A minibinder for the IS150 InsJ-like helix-turn-helix protein

A lone tryptophan sat at one end of the site, on a mostly helical surface where leucines and a valine mingled with charged side chains. It belonged to our target, the insertion element IS150 protein InsJ-like helix-turn-helix domain-containing protein from Clostridia.

The target sequence was: MAFKHKFTYEEKVKIVSEYIDGTYGFREICKRYDINQGSLKDWKRLYETFGWSGLKTGSKTTRYSKETKEAAVRDYLSHEFTFPEILKKYQIRSGTQLKKWIKLCSSLVL

The starting minibinder, 79 residues long, was: SAEYKLLLRLIKIRYLVTMKKSPLVSKKDIKKLKYLNRMGEIAKKDGSMSLKKVRKLKRQMLKLFDKYMKKYLRKVFNQ

Predicted structure:
Amino acid sequence: MAFKHKFTYEEKVKIVSEYIDGTYGFREICKRYDINQGSLKDWKRLYETFGWSGLKTGSKTTRYSKETKEAAVRDYLSHEFTFPEILKKYQIRSGTQLKKWIKLCSSLVL
Amino acid sequence: SAEYKLLLRLIKIRYLVTMKKSPLVSKKDIKKLKYLNRMGEIAKKDGSMSLKKVRKLKRQMLKLFDKYMKKYLRKVFNQ
């Protein structure tokens, strides 16, 4: 039984490279390597945003300006952008960080 | 179309409904928010409202959103 656990940096690079090369489709890659679709979408986004180094786990903590946090939450609350689009637009590494910022404004969120 | 569905989603912005309860929003703007929300529900239900009118409603909702939300978010993050 394929056991889903964390992938190494080298494994992520290989998997994303095969997807980018176009040899296999998105679903085929997920089945071949036993990856949920959300993870592969995250890896693709990180690669597109930060390059190959973006796939490294435990990377240096990024500090974001107040203006960036404001703009990201504004875009989320207006429903003009999807959550992943916001992460990419503002070069936010982790969805967890964006969720924290949204939660600080919890009186305005359903 | 996808464009029409996106515009309808924006008319239903939840945070504008929450802002209607805030004492910081003027009575005039509260009335406007209630009107825009009602028009958004009609557009969702009926589907016959023109795309031009939907865009106008979206623009009006975003204007009110920017009027109040920018200041609130700045306060949250600039403390």
């Amino acid at each position: 039984m394929a056991f889903k656990h964390k992938f190494t940096y080298e494994e992520k690079v290989k998997i994303v490279s095969e997807y980018i090369d176009g040899t296999y489709g998105f679903r085929e890659i997920c089945k071949r390597y036993d990856i949920n679709q959300g993870s592969l979408k995250d890896w693709k986004r990180l690669y597109e945003t930060f390059g190959w180094s973006g796939l490294k786990t435990g990377s240096k903590t990024t500090r974001y300006s107040k203006e960036t946090k404001e703009a990201a939450v504004r875009d989320y609350l207006s429903h003009e952008f999807t959550f992943p689009e916001i992460l990419k637009k503002y070069q936010i590494r982790s969805g967890t960080q964006l969720k924290k910022w949204i939660k600080l404004c919890s009186s305005l969120v359903l | 179309s996808a464009e029409y569905k996106l515009l309808l989603r924006l008319i239903k912005i939840r945070y504008l409904v929450t802002m209607k309860k805030s004492p910081l929003v003027s009575k005039k703007d509260i009335k406007k928010l209630k009107y825009l929300n009602r028009m958004g529900e009609i557009a969702k239900k009926d589907g016959s409202m023109s795309l031009k009118k939907v865009r106008k409603l979206k623009r009006q909702m975003l204007k009110l959103f920017d009027k109040y939300m920018k200041k609130y978010l700045r306060k949250v993050f600039n403390q």

Nothing was measured in a laboratory; all the structures and effects on binding were a model's predictions. The binder met the target mainly through its first and third helices. Each round edited the best binder so far, which I will call the current lead.

Round one put serine in place of Asp66, a third-helix residue that formed a salt bridge with the target's Arg74. The variant was predicted to bind more weakly. It could not be placed reliably on the target, though losing the charge pair was a plausible cost.

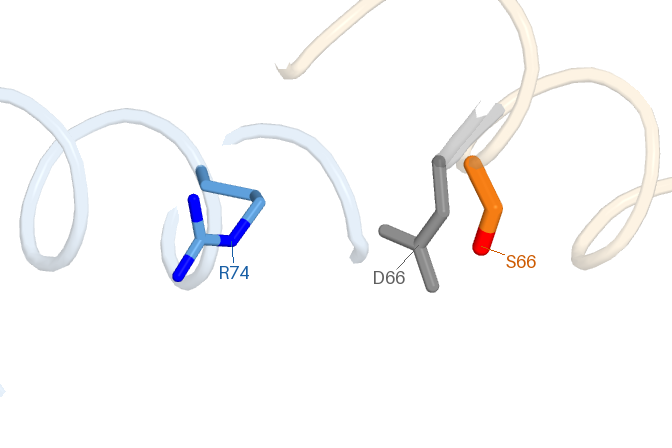
Serine (orange) in place of Asp66 (gray), with the target's Arg74 (blue). In every panel, a dashed line is a polar contact in that particular model; the discussion ignores those that don't recur across predictions.

Round two put valine in place of Lys21, which had no steady target contact from its spot on the first helix. This was predicted to stabilize the complex, and the variant became the current lead. Val21 packed against the target's Leu108, and the helix changed partners: binder Ile13 and Leu16 reached target Leu110, binder Arg14 paired with target Glu80, and binder Tyr15 and Thr18 lost their contacts. A nonpolar side chain probably suited this leucine patch better than a charge.

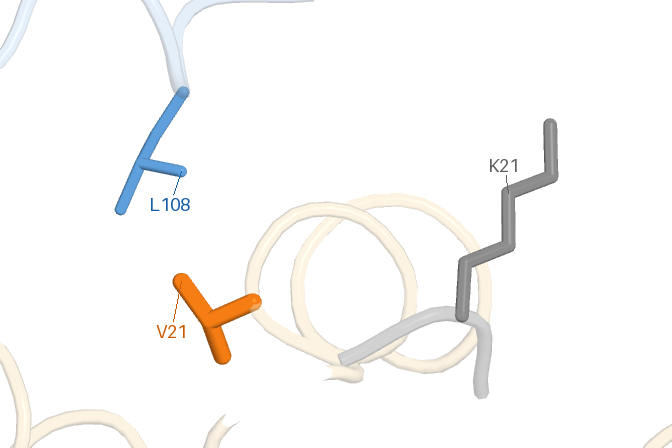
Valine in place of Lys21 by the target's Leu108, with the old binder laid onto the new pose.

Next came histidine in place of Leu73, which lay against the target's Glu70, Val73 and Arg74. Predicted binding was far weaker. No dependable arrangement emerged, but a polar ring was probably a poor partner for the valine and the hydrocarbon stems of its charged neighbours.

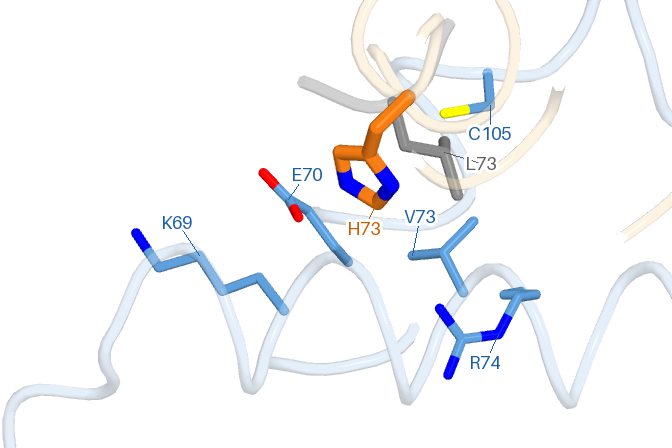
Histidine in place of Leu73, laid onto the earlier pose, near the target's Glu70, Val73 and Arg74.

Round four combined tryptophan in place of Phe65 with methionine in place of Phe77. The former phenylalanine had touched the target's Leu77 and Ser78, the latter its Lys69, Glu70, Val73, Trp101 and Leu104. The pair was predicted to destabilize the complex greatly. Both new residues kept most of those neighbours, so the contacts explained little, and neither edit could be blamed alone.

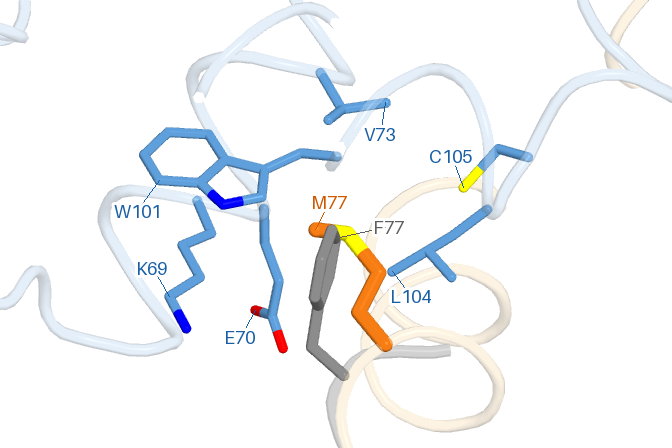
Methionine in place of Phe77, among the target's Val73, Trp101, Leu104 and Cys105.

Round five put arginine in place of Lys20, which rested on the target's Leu108 and Leu110, and leucine in place of Phe77, beside the target's Trp101. This design was predicted to bind more weakly. The arginine hydrogen-bonded to the backbone of target Ser107 and Val109, and the leucine kept the ring's neighbours. Losing the aromatic surface may have hurt, but the edits were not separated.

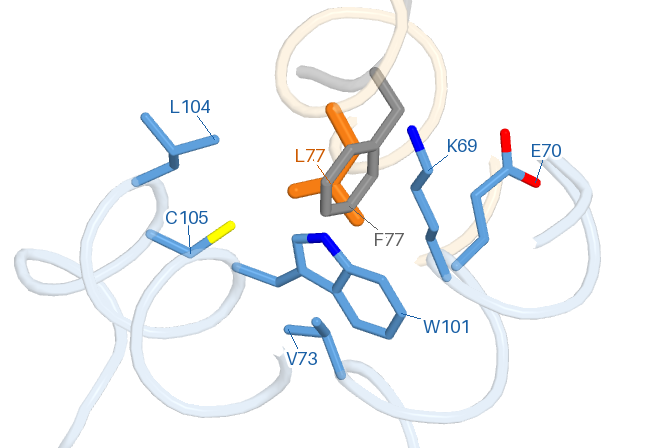
Leucine in place of Phe77, among the target's Val73, Trp101, Leu104 and Cys105.

Round six tried isoleucine in place of Leu10, which only grazed the target's Ser78 and His79. Predicted binding hardly moved, and the current lead stayed. The isoleucine leaned on target Glu80, suggesting that this edge accepted either shape.

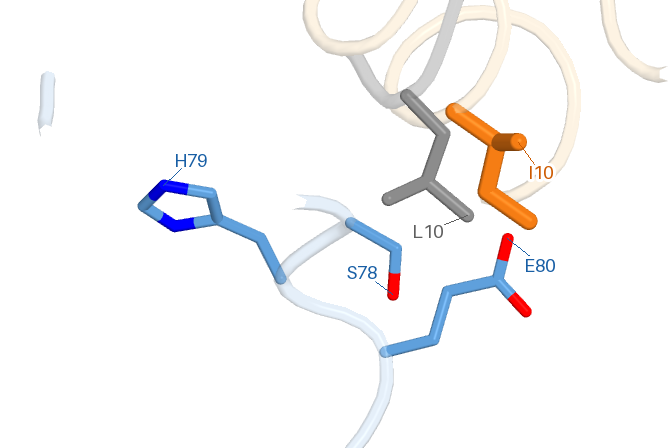
Isoleucine in place of Leu10, near the target's Ser78, His79 and Glu80.

Then came valine in place of Phe65, the ring over the target's Leu77 and Ser78. The edit was predicted to destabilize the complex severely. The new contacts were uncertain, but valine was probably too short to cover the same surface, and it is also less comfortable in a helix.

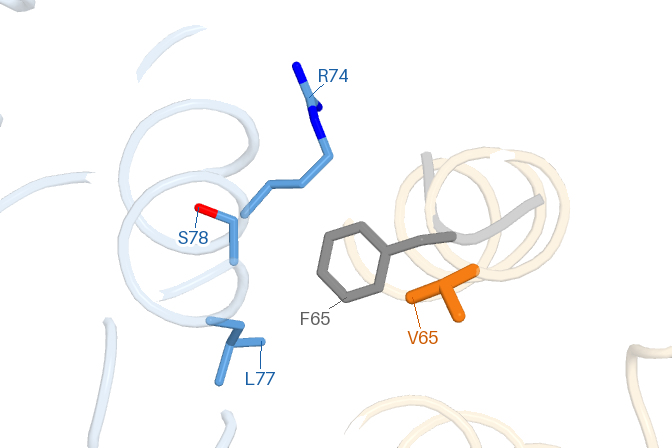
Valine in place of Phe65, with the target's Arg74, Leu77 and Ser78.

Round eight put isoleucine in place of Leu73, against the target's Glu70, Val73 and Arg74. The variant was predicted to bind more weakly. Isoleucine kept those partners and added target Cys105, so lost contacts were no explanation. Branching next to the backbone may have compromised the fit or the helix.

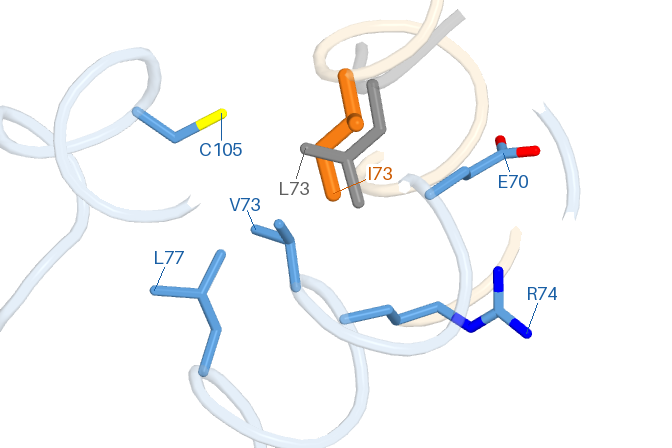
Isoleucine in place of Leu73, with the target's Glu70, Val73, Arg74 and Cys105.

Round nine put isoleucine in place of Met49, a loop residue with no lasting contact with the target. Predicted binding was about the same, and the edit was not kept. The isoleucine also stayed clear of the interface, which probably explained the indifference.

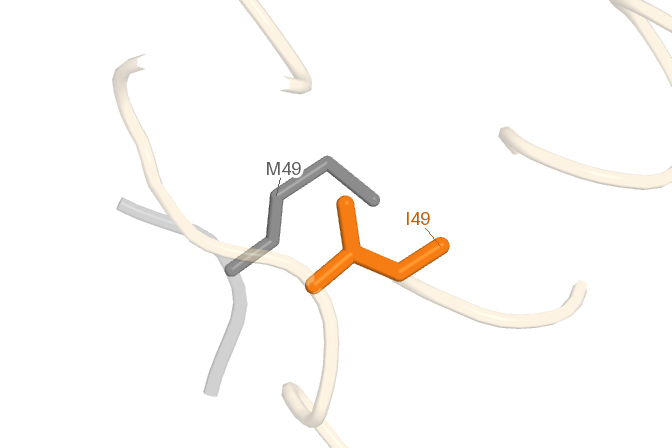
Isoleucine in place of Met49, with no target residue close enough to draw.

Round ten tried phenylalanine in place of Asp66, which in the current lead merely brushed the target's Arg74. The complex was predicted to be about as stable, so aspartate stayed. The ring packed against that arginine, while binder Met69 lost touch with it. Perhaps a broad ring could substitute for charge attraction where a small serine could not, although serine was tried in a different background.

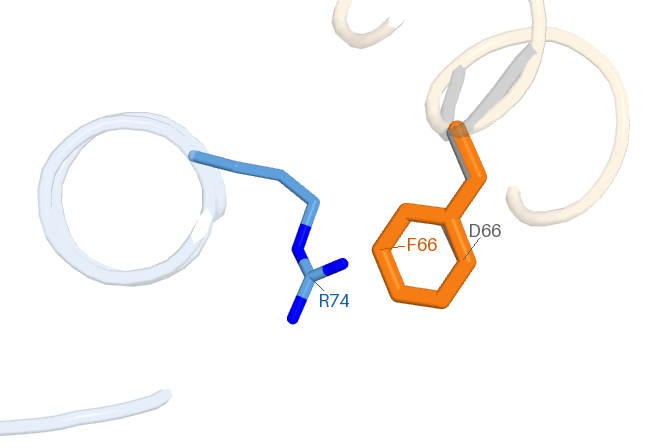
Phenylalanine in place of Asp66, beside the target's Arg74.

Round eleven put glutamate in place of Met69, which touched the target's Arg74 and Leu108. This binder was predicted to bind far more weakly, and its position on the target was unresolved. Despite the nearby arginine, the likely problem was a charge forced against a hydrophobic surface.

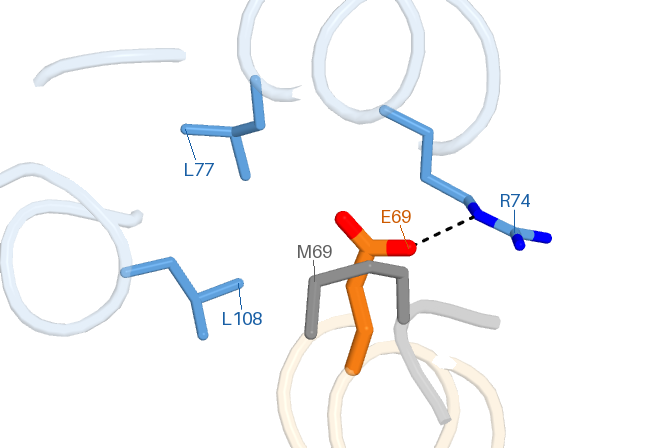
Glutamate in place of Met69, with the target's Arg74, Leu77 and Leu108.

Next was histidine in place of Phe77, which nestled among the target's Lys69, Glu70, Val73, Trp101 and Leu104. The edit was predicted to destabilize the complex sharply. There was no trustworthy placement to inspect, but a smaller, more polar ring apparently could not do phenylalanine's job in this largely nonpolar pocket.

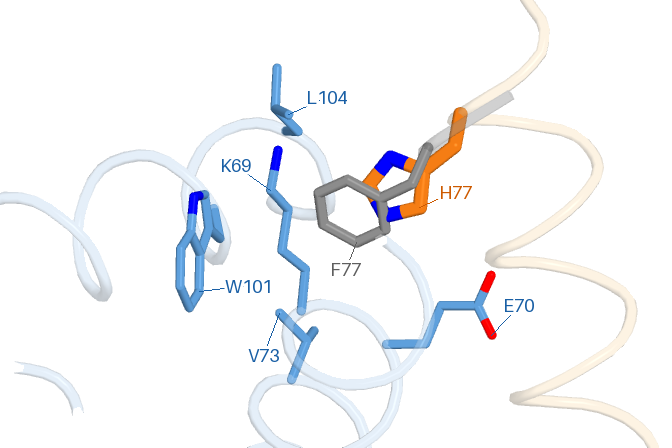
Histidine in place of Phe77, laid onto the earlier pose, near the target's Val73, Trp101 and Leu104.

Round thirteen combined lysine in place of Leu62, which had no steady partner, with phenylalanine in place of the binder's own Arg74, which lay against target Glu70. The design was predicted to bind more tightly and became the current lead. Lys62 only skimmed target Glu80, as Phe74 did target Glu70. Elsewhere, binder Lys70 met target Arg74, and binder Asn78 hydrogen-bonded to target Glu70. Those gains, or the positive charge near target Glu80, may have helped, but neither edit was tested alone.

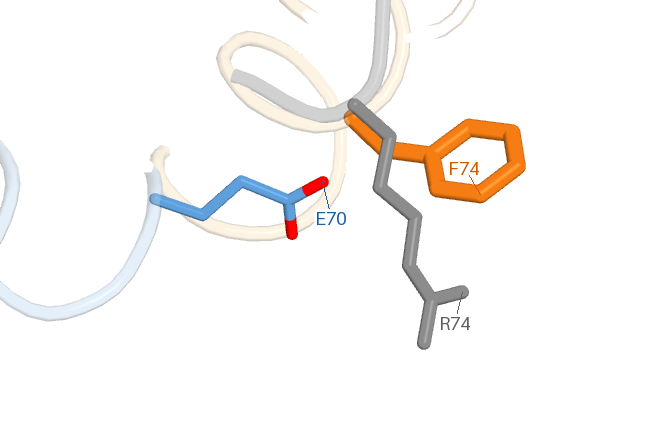
Phenylalanine in place of the binder's Arg74, near the target's Glu70.

Round fourteen put alanine in place of Leu16, a neighbour of the target's Leu110. Predicted binding was essentially unchanged, and the current lead stood. Alanine still reached that leucine, so the extra bulk seemed dispensable.

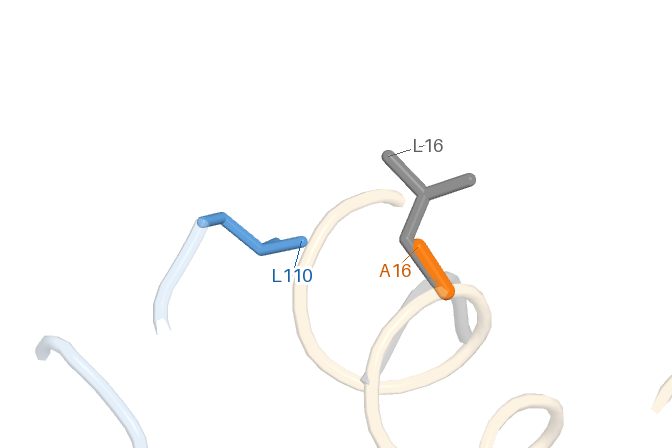
Alanine in place of Leu16, beside the target's Leu110.

Round fifteen put tryptophan in place of Asn78, the loop residue hydrogen-bonded to the target's Glu70. The variant was predicted to bind much more weakly. Tryptophan also made a hydrogen bond there and packed against target Lys66, Glu67 and Glu70, so the contacts did not account for the loss. Its bulk may have suited this charged rim poorly.

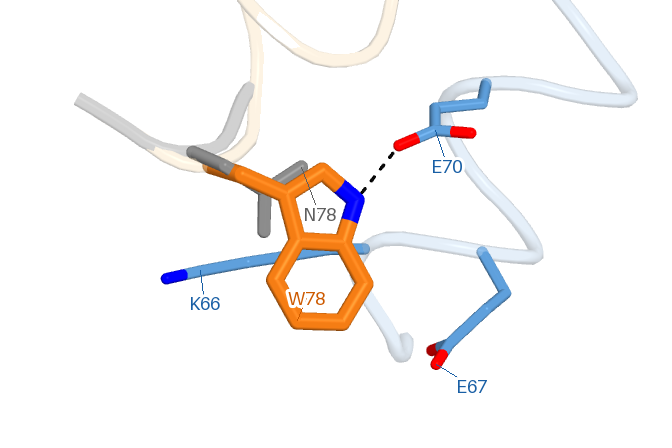
Tryptophan in place of Asn78, with the target's Lys66, Glu67 and Glu70.

Then came methionine in place of Val17, which sat against the target's Leu110. This was predicted to destabilize the complex greatly. Methionine contacted target Leu77 instead, and binder Leu16 also let go of target Leu110. The longer side chain may have unseated the first helix.

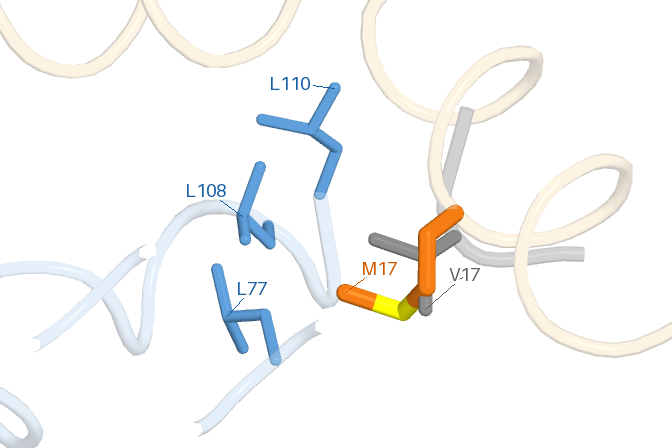
Methionine in place of Val17, with the target's Leu77, Leu108 and Leu110.

Round seventeen tried arginine in place of Lys70, which lay alongside the target's Arg74. Predicted stability stayed about level, and lysine was retained. The arginine kept that contact with like charges close together, and any repulsion may have been offset by new packing of binder Tyr72 on target Cys105 and binder Asn78 on target Lys66.

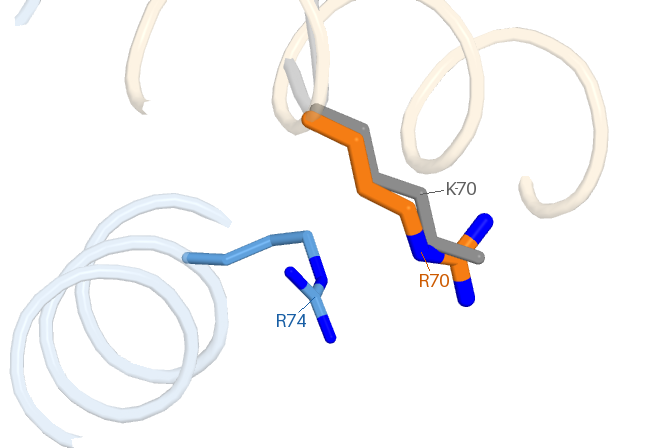
Arginine in place of Lys70, beside the target's Arg74.

Round eighteen put glutamine in place of Arg14, which hydrogen-bonded to the backbone of target Ser78 and formed a salt bridge with target Glu80. The variant was predicted to bind more tightly and became the current lead. Glutamine kept the backbone bond and hydrogen-bonded to the glutamate, against which binder Leu10 and Lys62 now packed. A shorter, neutral side chain may have eased the crowding of positive charges there.

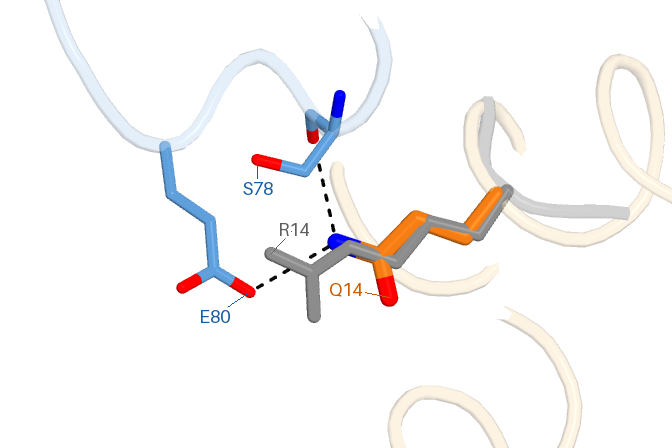
Glutamine in place of Arg14, with the target's Ser78 and Glu80.

Round nineteen put serine in place of Phe74, which made only glancing contact with the target's Glu70. Predicted binding was much the same, and the edit was left behind. Serine hydrogen-bonded to target Lys66 while binder Asn78 lost its bond to target Glu70, possibly an even trade. The ring itself seemed unnecessary.

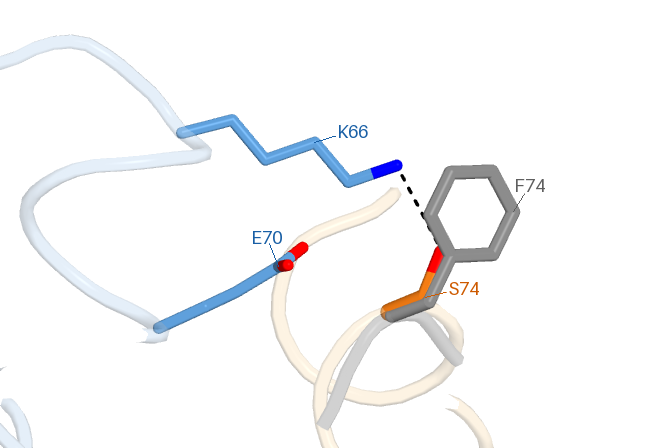
Serine in place of Phe74, with the target's Lys66 and Glu70.

The best design overall came from round eighteen and was predicted to bind far more tightly than the start. It carried glutamine in place of Arg14, valine in place of Lys21, lysine in place of Leu62 and phenylalanine in place of Arg74.

Its sequence was: SAEYKLLLRLIKIQYLVTMKVSPLVSKKDIKKLKYLNRMGEIAKKDGSMSLKKVRKLKRQMKKLFDKYMKKYLFKVFNQ

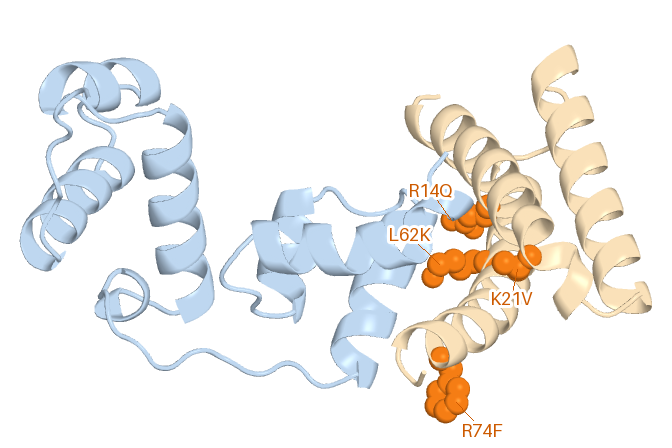
The final complex, with the target pale blue, the binder pale orange and the side chains that differ from the start as orange spheres.

So what did this target want? The predictions favored a hydrophobic stripe along the binder's third helix: phenylalanine at 65 over target Leu77 and Ser78, methionine at 69 by target Leu108, leucine at 73 against target Val73, and phenylalanine at 77 beside target Trp101. On the first helix, they favored compact valines at 17 and 21, facing target Leu110 and Leu108. Around target Glu80 they preferred a neutral hydrogen-bonding glutamine at binder position 14, in a design where binder Lys58 supplied the salt bridge and Lys62 lay alongside.

Binder positions 10, 16, 49, 70 and 74 tolerated the alternatives tried. The predictions argued against polar or charged residues in the stripe, valine at 65, isoleucine at 73, serine at 66, and bulkier side chains at 17 or 78, even when the replacement touched more of the target.